The target was an HxlR family transcriptional regulator from Agromyces.

Target sequence: MTLTADQQRAAAKDAFASYLAECPSRQVLDILGAKWTTLVLLPLSEGPQRHSQLRARVAGASQKMLTETLRLLERDGLVAREVKQVYPAHVEYSLTALGESLMPIVHHMKDWADANMAEVEWHRRAAES

Starting minibinder sequence: EEKYTAWELLEYAYYNGKMPDKKYDDLLNKVPDDDDDDFTAEEVKEIFSGKGPSSEELKKVAEEILEKYKKKKKKK

The two are predicted to dock like this:
Amino acid sequence: MTLTADQQRAAAKDAFASYLAECPSRQVLDILGAKWTTLVLLPLSEGPQRHSQLRARVAGASQKMLTETLRLLERDGLVAREVKQVYPAHVEYSLTALGESLMPIVHHMKDWADANMAEVEWHRRAAES
Amino acid sequence: EEKYTAWELLEYAYYNGKMPDKKYDDLLNKVPDDDDDDFTAEEVKEIFSGKGPSSEELKKVAEEILEKYKKKKKKK
């Protein structure tokens, strides 16, 4: 059985798309590319935080958005939730060992953004003229 | 003086008890997104001192949190 040229191109596209979808690097980029993920991870790198403390440090995040982001980070094993039975009883969030191992990448992204986003914005405005 | 939000009290009630996911989401929708810290540690202790985390008791605790929150907002 011989595939046509069109069938060969379609099969190659499907194989490449499957490779990209399962690539660990792409899966990490999906995590880091979520709007609130890196913004939540940064304050947690400084120590355990309550929900309200995180909200105060993540400008523009609603309480619902923060809750959803924390659930996703917990699902992926990057953040741990602890129900504290101390005075007064409350919930704390902290980085897991896995979450801490991701932080050098997150810090480099932040540093690049701090240094370069003004230039990116300049190019964006020039293109819109 | 450390303060706590209604959101955080509902969060503790949810993760500490057997509150169904939909009930928790419904109660959270009653708390404004611009909520400020409103509860002292003593108030939090009083709210949760009557434990026994049955579904009915948890509902009562969650509703007490919202009722106290609304009363605090009306005074100011």
């Amino acid at each position: 059985m011989t595939l046509t040229a069109d069938q060969q191109r379609a099969a190659a596209k499907d194989a490449f798309a499957s490779y990209l979808a399962e690539c660990p690097s792409r899966q990490v980029l999906d995590i880091l590319g979520a709007k609130w993920t890196t913004l939540v991870l940064l304050p947690l790198s400084e120590g355990p935080q309550r929900h309200s403390q995180l909200r105060a440090r993540v400008a523009g995040a609603s309480q619902k958005m923060l809750t959803e982001t924390l659930r996703l980070l917990e699902r992926d094993g990057l953040v741990a939730r602890e129900v504290k039975q101390v005075y007064p009883a409350h919930v704390e969030y902290s980085l897991t060992a896995l979450g801490e191992s991701l932080m050098p990448i997150v810090h480099h992204m932040k540093d690049w953004a701090d240094a370069n986003m003004a230039e990116v914005e300049w190019h964006r405005r020039a293109a819109e003229s | 003086e450390e303060k706590y939000t209604a959101w955080e009290l509902l969060e503790y009630a949810y993760y500490n008890g057997k509150m169904p996911d939909k009930k928790y989401d419904d109660l959270l929708n009653k708390v404004p997104d611009d909520d400020d810290d409103d509860f002292t540690a003593e108030e939090v202790k009083e709210i949760f001192s009557g434990k026994g985390p049955s579904s009915e008791e948890l509902k009562k605790v969650a509703e007490e949190i919202l009722e106290k929150y609304k009363k605090k907002k009306k005074k100011k």

All structures and outcomes described here were computed predictions, and none was confirmed by experiment.

## Step 1: Y15V/P32H/D33H

When the starting design was given Y15V/P32H/D33H, it was predicted to bind far less strongly. Y15, in binder helix 1, had lain against target R81 and hydrogen-bonded to it, while the backbones of loop residues P32 and D33 had bonded to target Q63 and R55, respectively. The variant could not be placed reliably. Valine may have been too short to reach the arginine, or the histidines may have reshaped the loop.

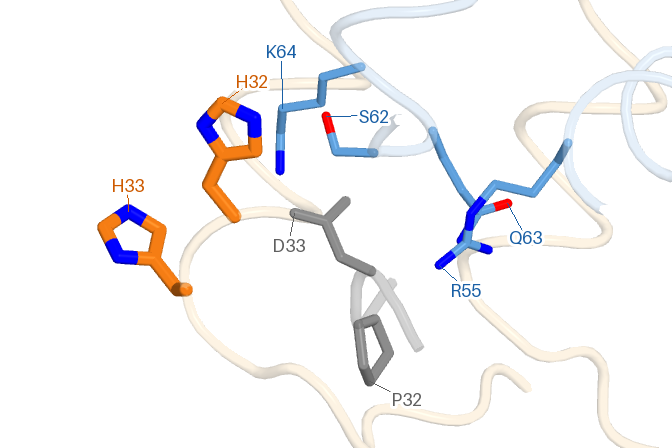
D33H and P32H laid onto the earlier pose, with old side chains in gray, new ones in orange and target R55, S62, Q63 and K64 in blue. Only one of the repeated predictions is pictured each time, with dashes for its possible hydrogen bonds; only those that persist from model to model count as bonds in the text.

## Step 2: E8D/Y15F

E8D/Y15F was examined next, and the prediction was reduced binding. E8, in binder helix 1, had formed a salt bridge with target R50 and hydrogen bonds with target S52. Aspartate kept the charge on a shorter side chain, and phenylalanine kept the ring of Y15 without its hydroxyl. Conservative as both were, the variant had no dependable binding mode, and the cause remained unresolved.

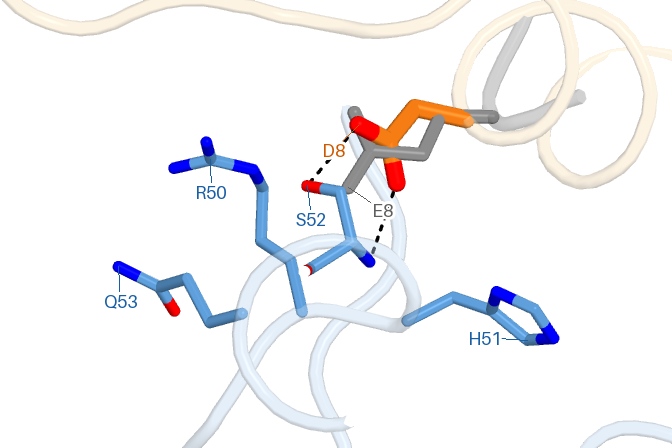
E8D beside target R50, H51, S52 and Q53.

## Step 3: E8N/Y15E/D33W

For E8N/Y15E/D33W, the predicted outcome was a large loss of affinity. The substitutions removed the charge facing target R50, took away the ring resting on target R81 and put a bulky indole in the loop beside target S62. Any of these could have contributed, as the new contacts were not modelled with confidence.

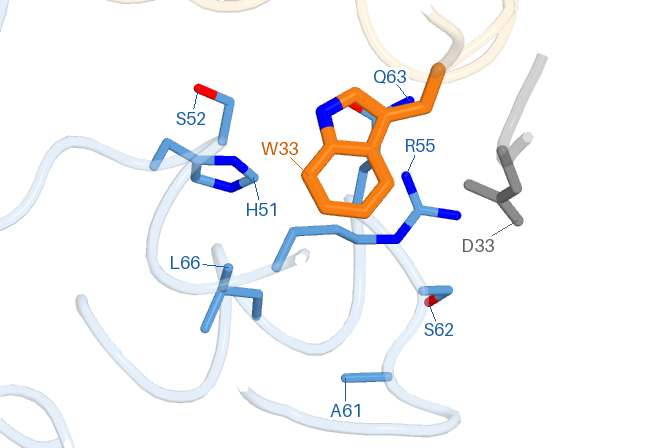
D33W laid onto the earlier pose, near target R55, S62 and Q63.

## Step 4: Y4H/Y14V/Y15F

The modelled grip of the Y4H/Y14V/Y15F variant loosened sharply. Binder Y4, in the loop before helix 1, had rested against target R50 and P88, whereas binder Y14 only grazed target R71. The variant's position was uncertain. Histidine may have covered the arginine and proline less well than tyrosine, but its effect could not be separated from the loss of the Y14 ring and the Y15 hydroxyl.

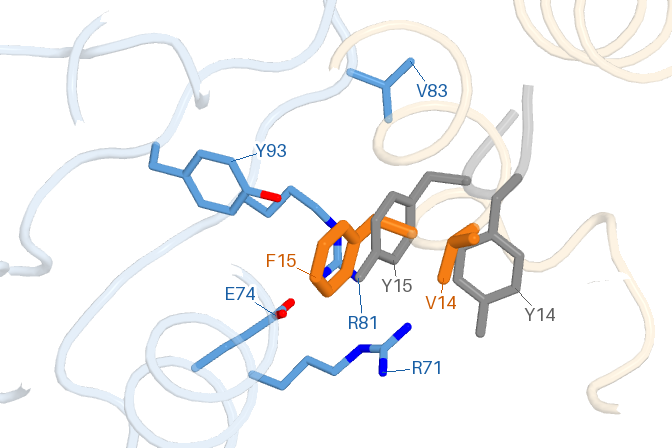
Y15F and Y14V superimposed on the earlier pose, with target R71, R81 and Y93.

## Step 5: Y24S/L28I/N29M

Put simply, the Y24S/L28I/N29M variant was expected to bind far worse. In binder helix 2, Y24 had brushed target R71, L28 had made no lasting contact, and N29 had hydrogen-bonded to target K64. No trustworthy complex emerged. Methionine was a poor replacement for that polar partner, and the other substitutions may have disturbed the binder's own packing.

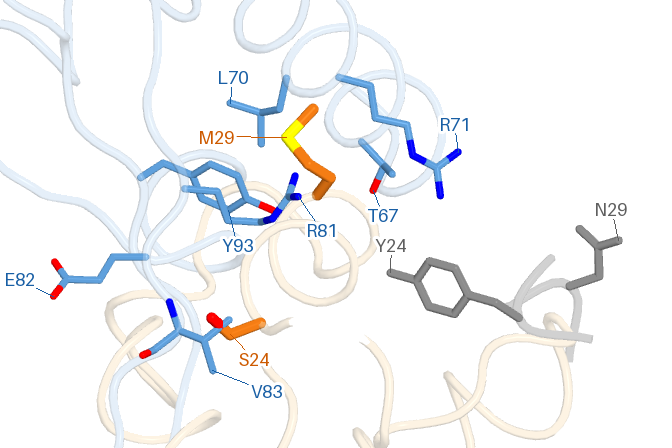
Y24S and N29M laid onto the earlier pose, with target T67, L70, R71 and R81.

## Step 6: T5S/W7V/K45F

With T5S/W7V/K45F, the starting design was predicted to bind more strongly, and this variant became the current lead. In binder helix 1, V7 kept the packing against target H51 and Q63, but gave up tryptophan's contact with K64 and its hydrogen bonds to H51 and T67. Binder S5 stayed peripheral, and F45 in helix 3 lay against target Y87, as lysine had.

Elsewhere, the binder V31 backbone gained a hydrogen bond to target Q63, and binder E42 now bonded to target Y87 through its backbone instead of its side chain. The smaller valine may have let the binder's loop settle closer, and phenylalanine may have suited an aromatic neighbour, but neither was tested alone.

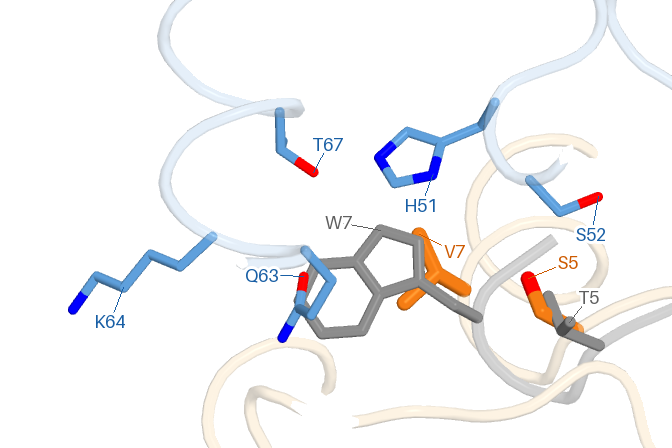
W7V and T5S with target H51, S52, Q63, K64 and T67.

## Step 7: Y4Q/E11R/D33E

On examination, Y4Q/E11R/D33E was predicted to reduce binding greatly relative to the current lead. E11, in binder helix 1, had fitted against target H51, V91 and Y93 and hydrogen-bonded to the last. Arginine, longer and oppositely charged, probably fitted that site poorly, although the variant could not be positioned to show it. The binder also lost its Y4 ring and lengthened the acid beside target S62.

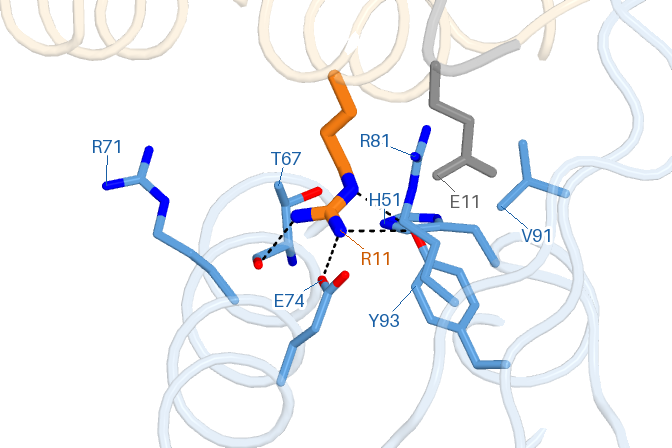
E11R among target H51, R71, R81, V91 and Y93.

## Step 8: E8S/Y15Q

The computed result for E8S/Y15Q was a steep loss of affinity. In the current lead, binder E8 paired with target R50 and bonded to the backbone of target H51 and S52 at the start of a helix, a setting that generally suits a carboxylate. Serine lacked that charge, and glutamine offered target R81 no aromatic face. Both were plausible causes, though the new interface was left undefined.

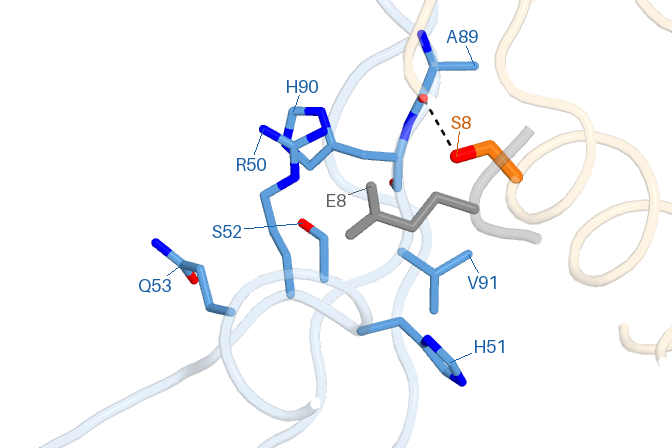
E8S facing target R50, H51, S52 and Q53.

## Step 9: Y4Q/D37H/A41I

The predicted hold of Y4Q/D37H/A41I on the target slackened greatly. Binder Y4 and helix 3 residue A41 had both met target P88, with A41 also against Y87, while binder loop residue D37 only skimmed target S52. The variant found no convincing placement. Losing a ring and enlarging an alanine around the same proline may have spoiled a close fit.

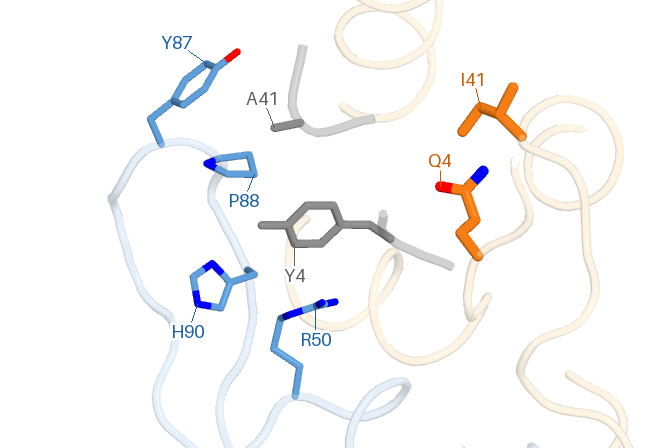
Y4Q and A41I overlaid on the earlier pose, around target R50, Y87, P88 and H90.

## Step 10: N29H/P32I/D35T

The N29H/P32I/D35T variant, in short, was modelled as binding much worse. Binder N29 and P32 had made only glancing contact with target K64 and Q63 in the current lead, and binder D35 had bonded to target R55 through its backbone. These contacts explained little, and the new ones were uncertain. Removing the proline may have loosened the loop that presented this backbone.

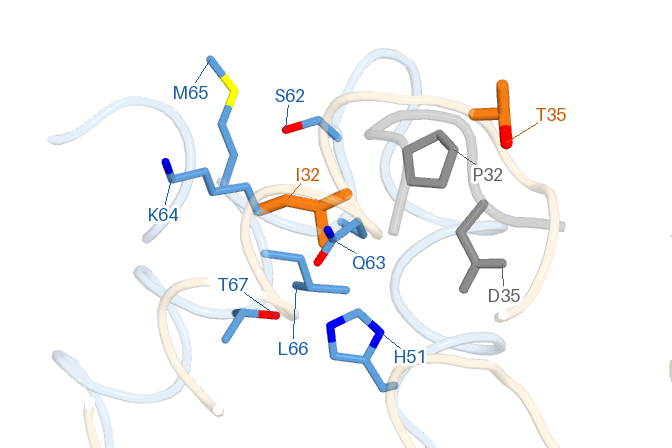
P32I and D35T laid onto the earlier pose, near target S62, Q63 and K64.

## Step 11: Y15L/D25I

Once altered by Y15L/D25I, the current lead was expected to bind far less strongly. D25, in binder helix 2, had formed a salt bridge with target R71 that isoleucine could not make, and leucine lacked the flat ring that Y15 had laid against target R81. Engagement of both arginines may thus have suffered, though no reliable arrangement was obtained.

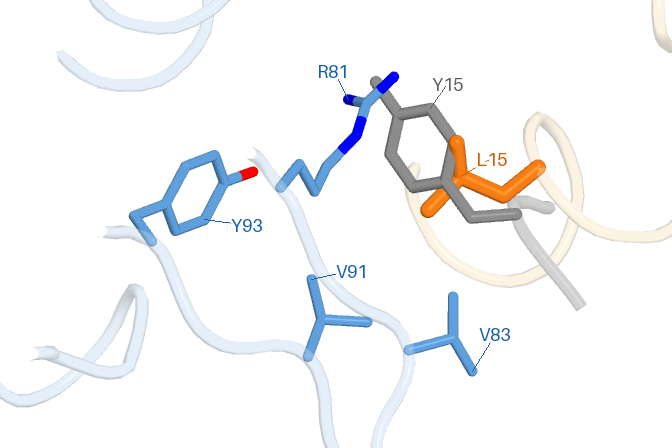
Y15L with target R81, V83, V91 and Y93.

## Step 12: E8L/V44L

E8L/V44L came next, with a prediction of greatly reduced binding. Leucine at binder position 8 could supply neither the salt bridge to target R50 nor the hydrogen bonds around target S52. In binder helix 3, V44 had sat against target P88, where a longer side chain might have been crowded. The modelled complex was too uncertain to distinguish these explanations.

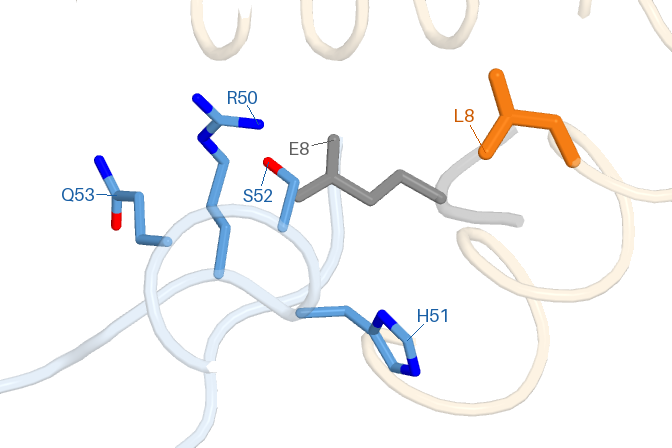
E8L superimposed on the earlier pose, beside target R50, H51, S52 and Q53.

## Step 13: E11Q/D33S

For E11Q/D33S, a large loss of affinity was predicted. Glutamine preserved the size of binder E11, next to target H51 and Y93, but not its charge. Binder D33 had touched target S62 and made backbone hydrogen bonds to target R55 and Q63. The variant's orientation was unsettled, but the result suggested that at least one of these acids mattered, whether at the interface or in shaping the loop.

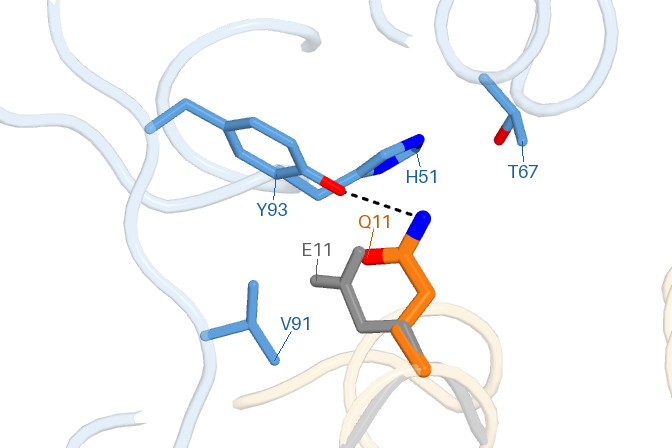
E11Q among target H51, T67, V91 and Y93.

## Step 14: Y12K/V31W/A41M

The computed grip of Y12K/V31W/A41M was far looser. Y12, in binder helix 1, had spread across target V83, Q85, A89 and H90, a surface that a flexible, charged lysine would probably cover poorly. The other substitutions added bulk where the binder approached target Q63 and the Y87–P88 loop. Without a credible complex, the loss could not be apportioned.

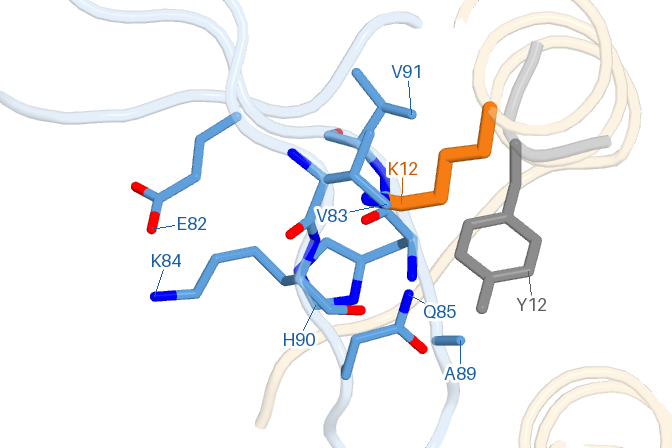
Y12K laid onto the earlier pose, over target V83, Q85, A89, H90 and V91.

## Step 15: E2D/D33Q/D34W

As for E2D/D33Q/D34W, it was predicted to bind far worse. Near the binder's N-terminus, D2 only grazed target R50, with which the longer glutamate had formed a salt bridge. Binder Q33 kept none of the steady contacts with target R55, S62 and Q63. The backbone of binder W34 gained a hydrogen bond to target Q63 while that of V31 lost its own, suggesting an unfavorable shift of the loop.

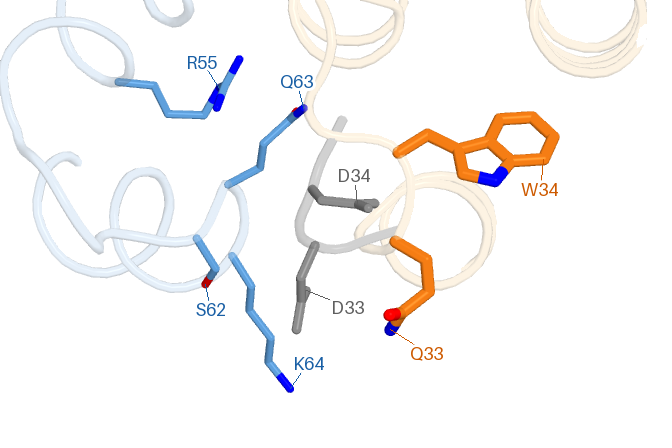
D33Q and D34W with target R55, S62, Q63 and K64.

## Step 16: E8D/Y15F/K73R

When E8D/Y15F/K73R was introduced, the binder was predicted to bind more strongly, and it became the current lead. Binder D8 retained the salt bridge to target R50 and the hydrogen bonds to S52, although it no longer engaged H51. Binder F15 lost the hydrogen bond to target R81 but packed against both R81 and V91. R73, in binder helix 4, had no persistent target contact. Elsewhere, binder Y14 gained a hydrogen bond to target R71, and target Q63 gained packing from binder L28 and a backbone hydrogen bond from binder P32.

E8D/Y15F had been unfavorable in step 2. The difference therefore lay in the T5S/W7V/K45F background, in K73R, or in both, showing that a result in one design need not transfer to another.

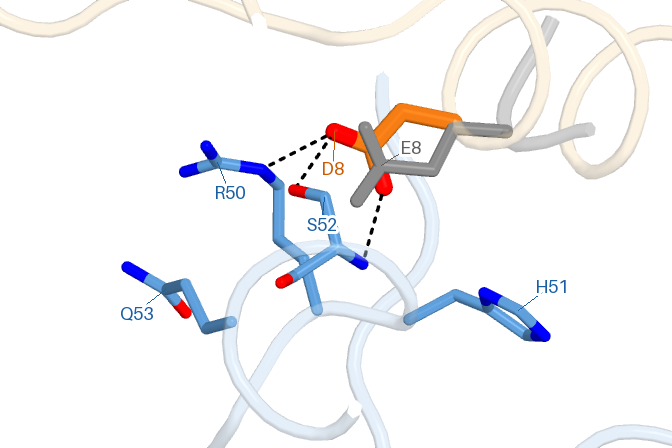
E8D next to target R50, H51, S52 and Q53.

## Step 17: D8Q/D21Y/D25W

Examination of D8Q/D21Y/D25W gave a prediction of severely reduced binding. The binder lost the D8 charge paired with target R50, the D25 charge paired with target R71, and another helix 2 acid, D21, at the fringe of R71. No firm placement was found. Poorer charge complementarity was a likely cause, although the new aromatic bulk may also have interfered.

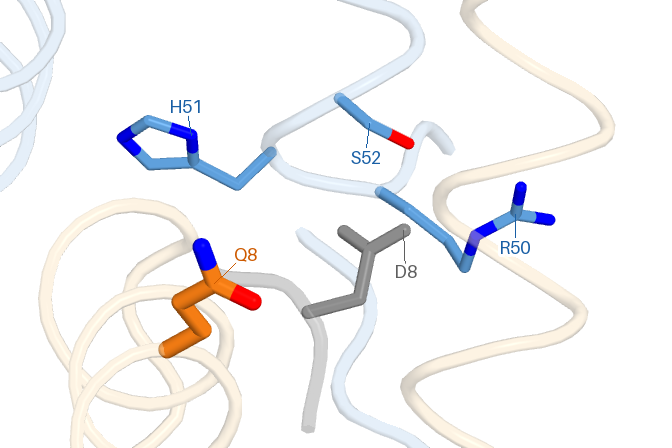
D8Q overlaid on the earlier pose, with target R50, H51 and S52.

## Step 18: N16K/D37P

The predicted outcome for N16K/D37P was a gain of affinity, making it the current lead. In binder helix 1, K16 kept the hydrogen bond to target Q85 and added packing against V83, plausibly through its long aliphatic stem. Binder P37, like aspartate, scarcely met target S52, but may have stiffened the loop. Hydrogen bonds from binder Y12 to target Q85 and from the binder D35 backbone to target R55 disappeared. Neither substitution could be credited alone.

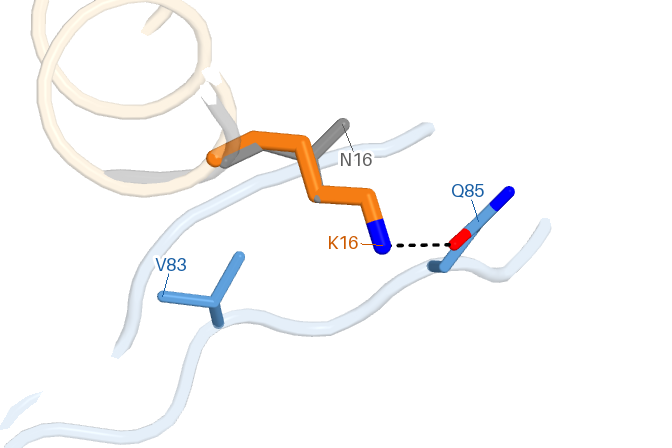
N16K with target V83 and Q85.

## The resulting design and the target's preferences

The best design carried T5S/W7V/E8D/Y15F/N16K/D37P/K45F/K73R, accumulated in steps 6, 16 and 18. It was predicted to bind far better than the starting design, through a confidently modelled interface.

Final sequence: EEKYSAVDLLEYAYFKGKMPDKKYDDLLNKVPDDDDPDFTAEEVFEIFSGKGPSSEELKKVAEEILEKYKKKRKKK

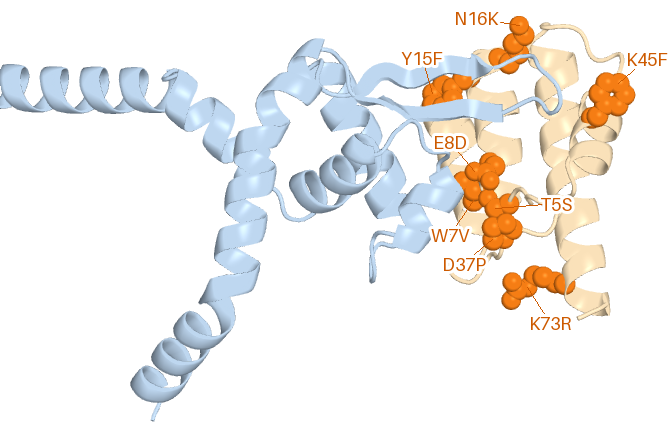
The final complex, with the target in pale blue, the binder in pale orange and side chains that differ from the start as orange spheres.

Binder helix 1 carried much of the interface. The predictions favored an acid at position 8 for target R50 and S52, glutamate at 11 for target H51 and Y93, and aromatic rings at 12 and 15 over the target strands bearing R81, V83 and V91. A compact valine at 7 and lysine at 16 belonged to improved variants.

Around this helix, the predictions favored binder E2 and D25 opposite target R50 and R71, respectively, and a close hydrophobic fit of binder Y4, A41, V44 and F45 around target Y87 and P88. They also favored preserving binder residues 31–35, whose backbone engaged target R55 and Q63. They disfavored variants that neutralized the interface acids, removed the rings at 12 or 15, replaced Y4 or D33, or enlarged 41 or 44. Because substitutions always came in groups, each preference remained an inference.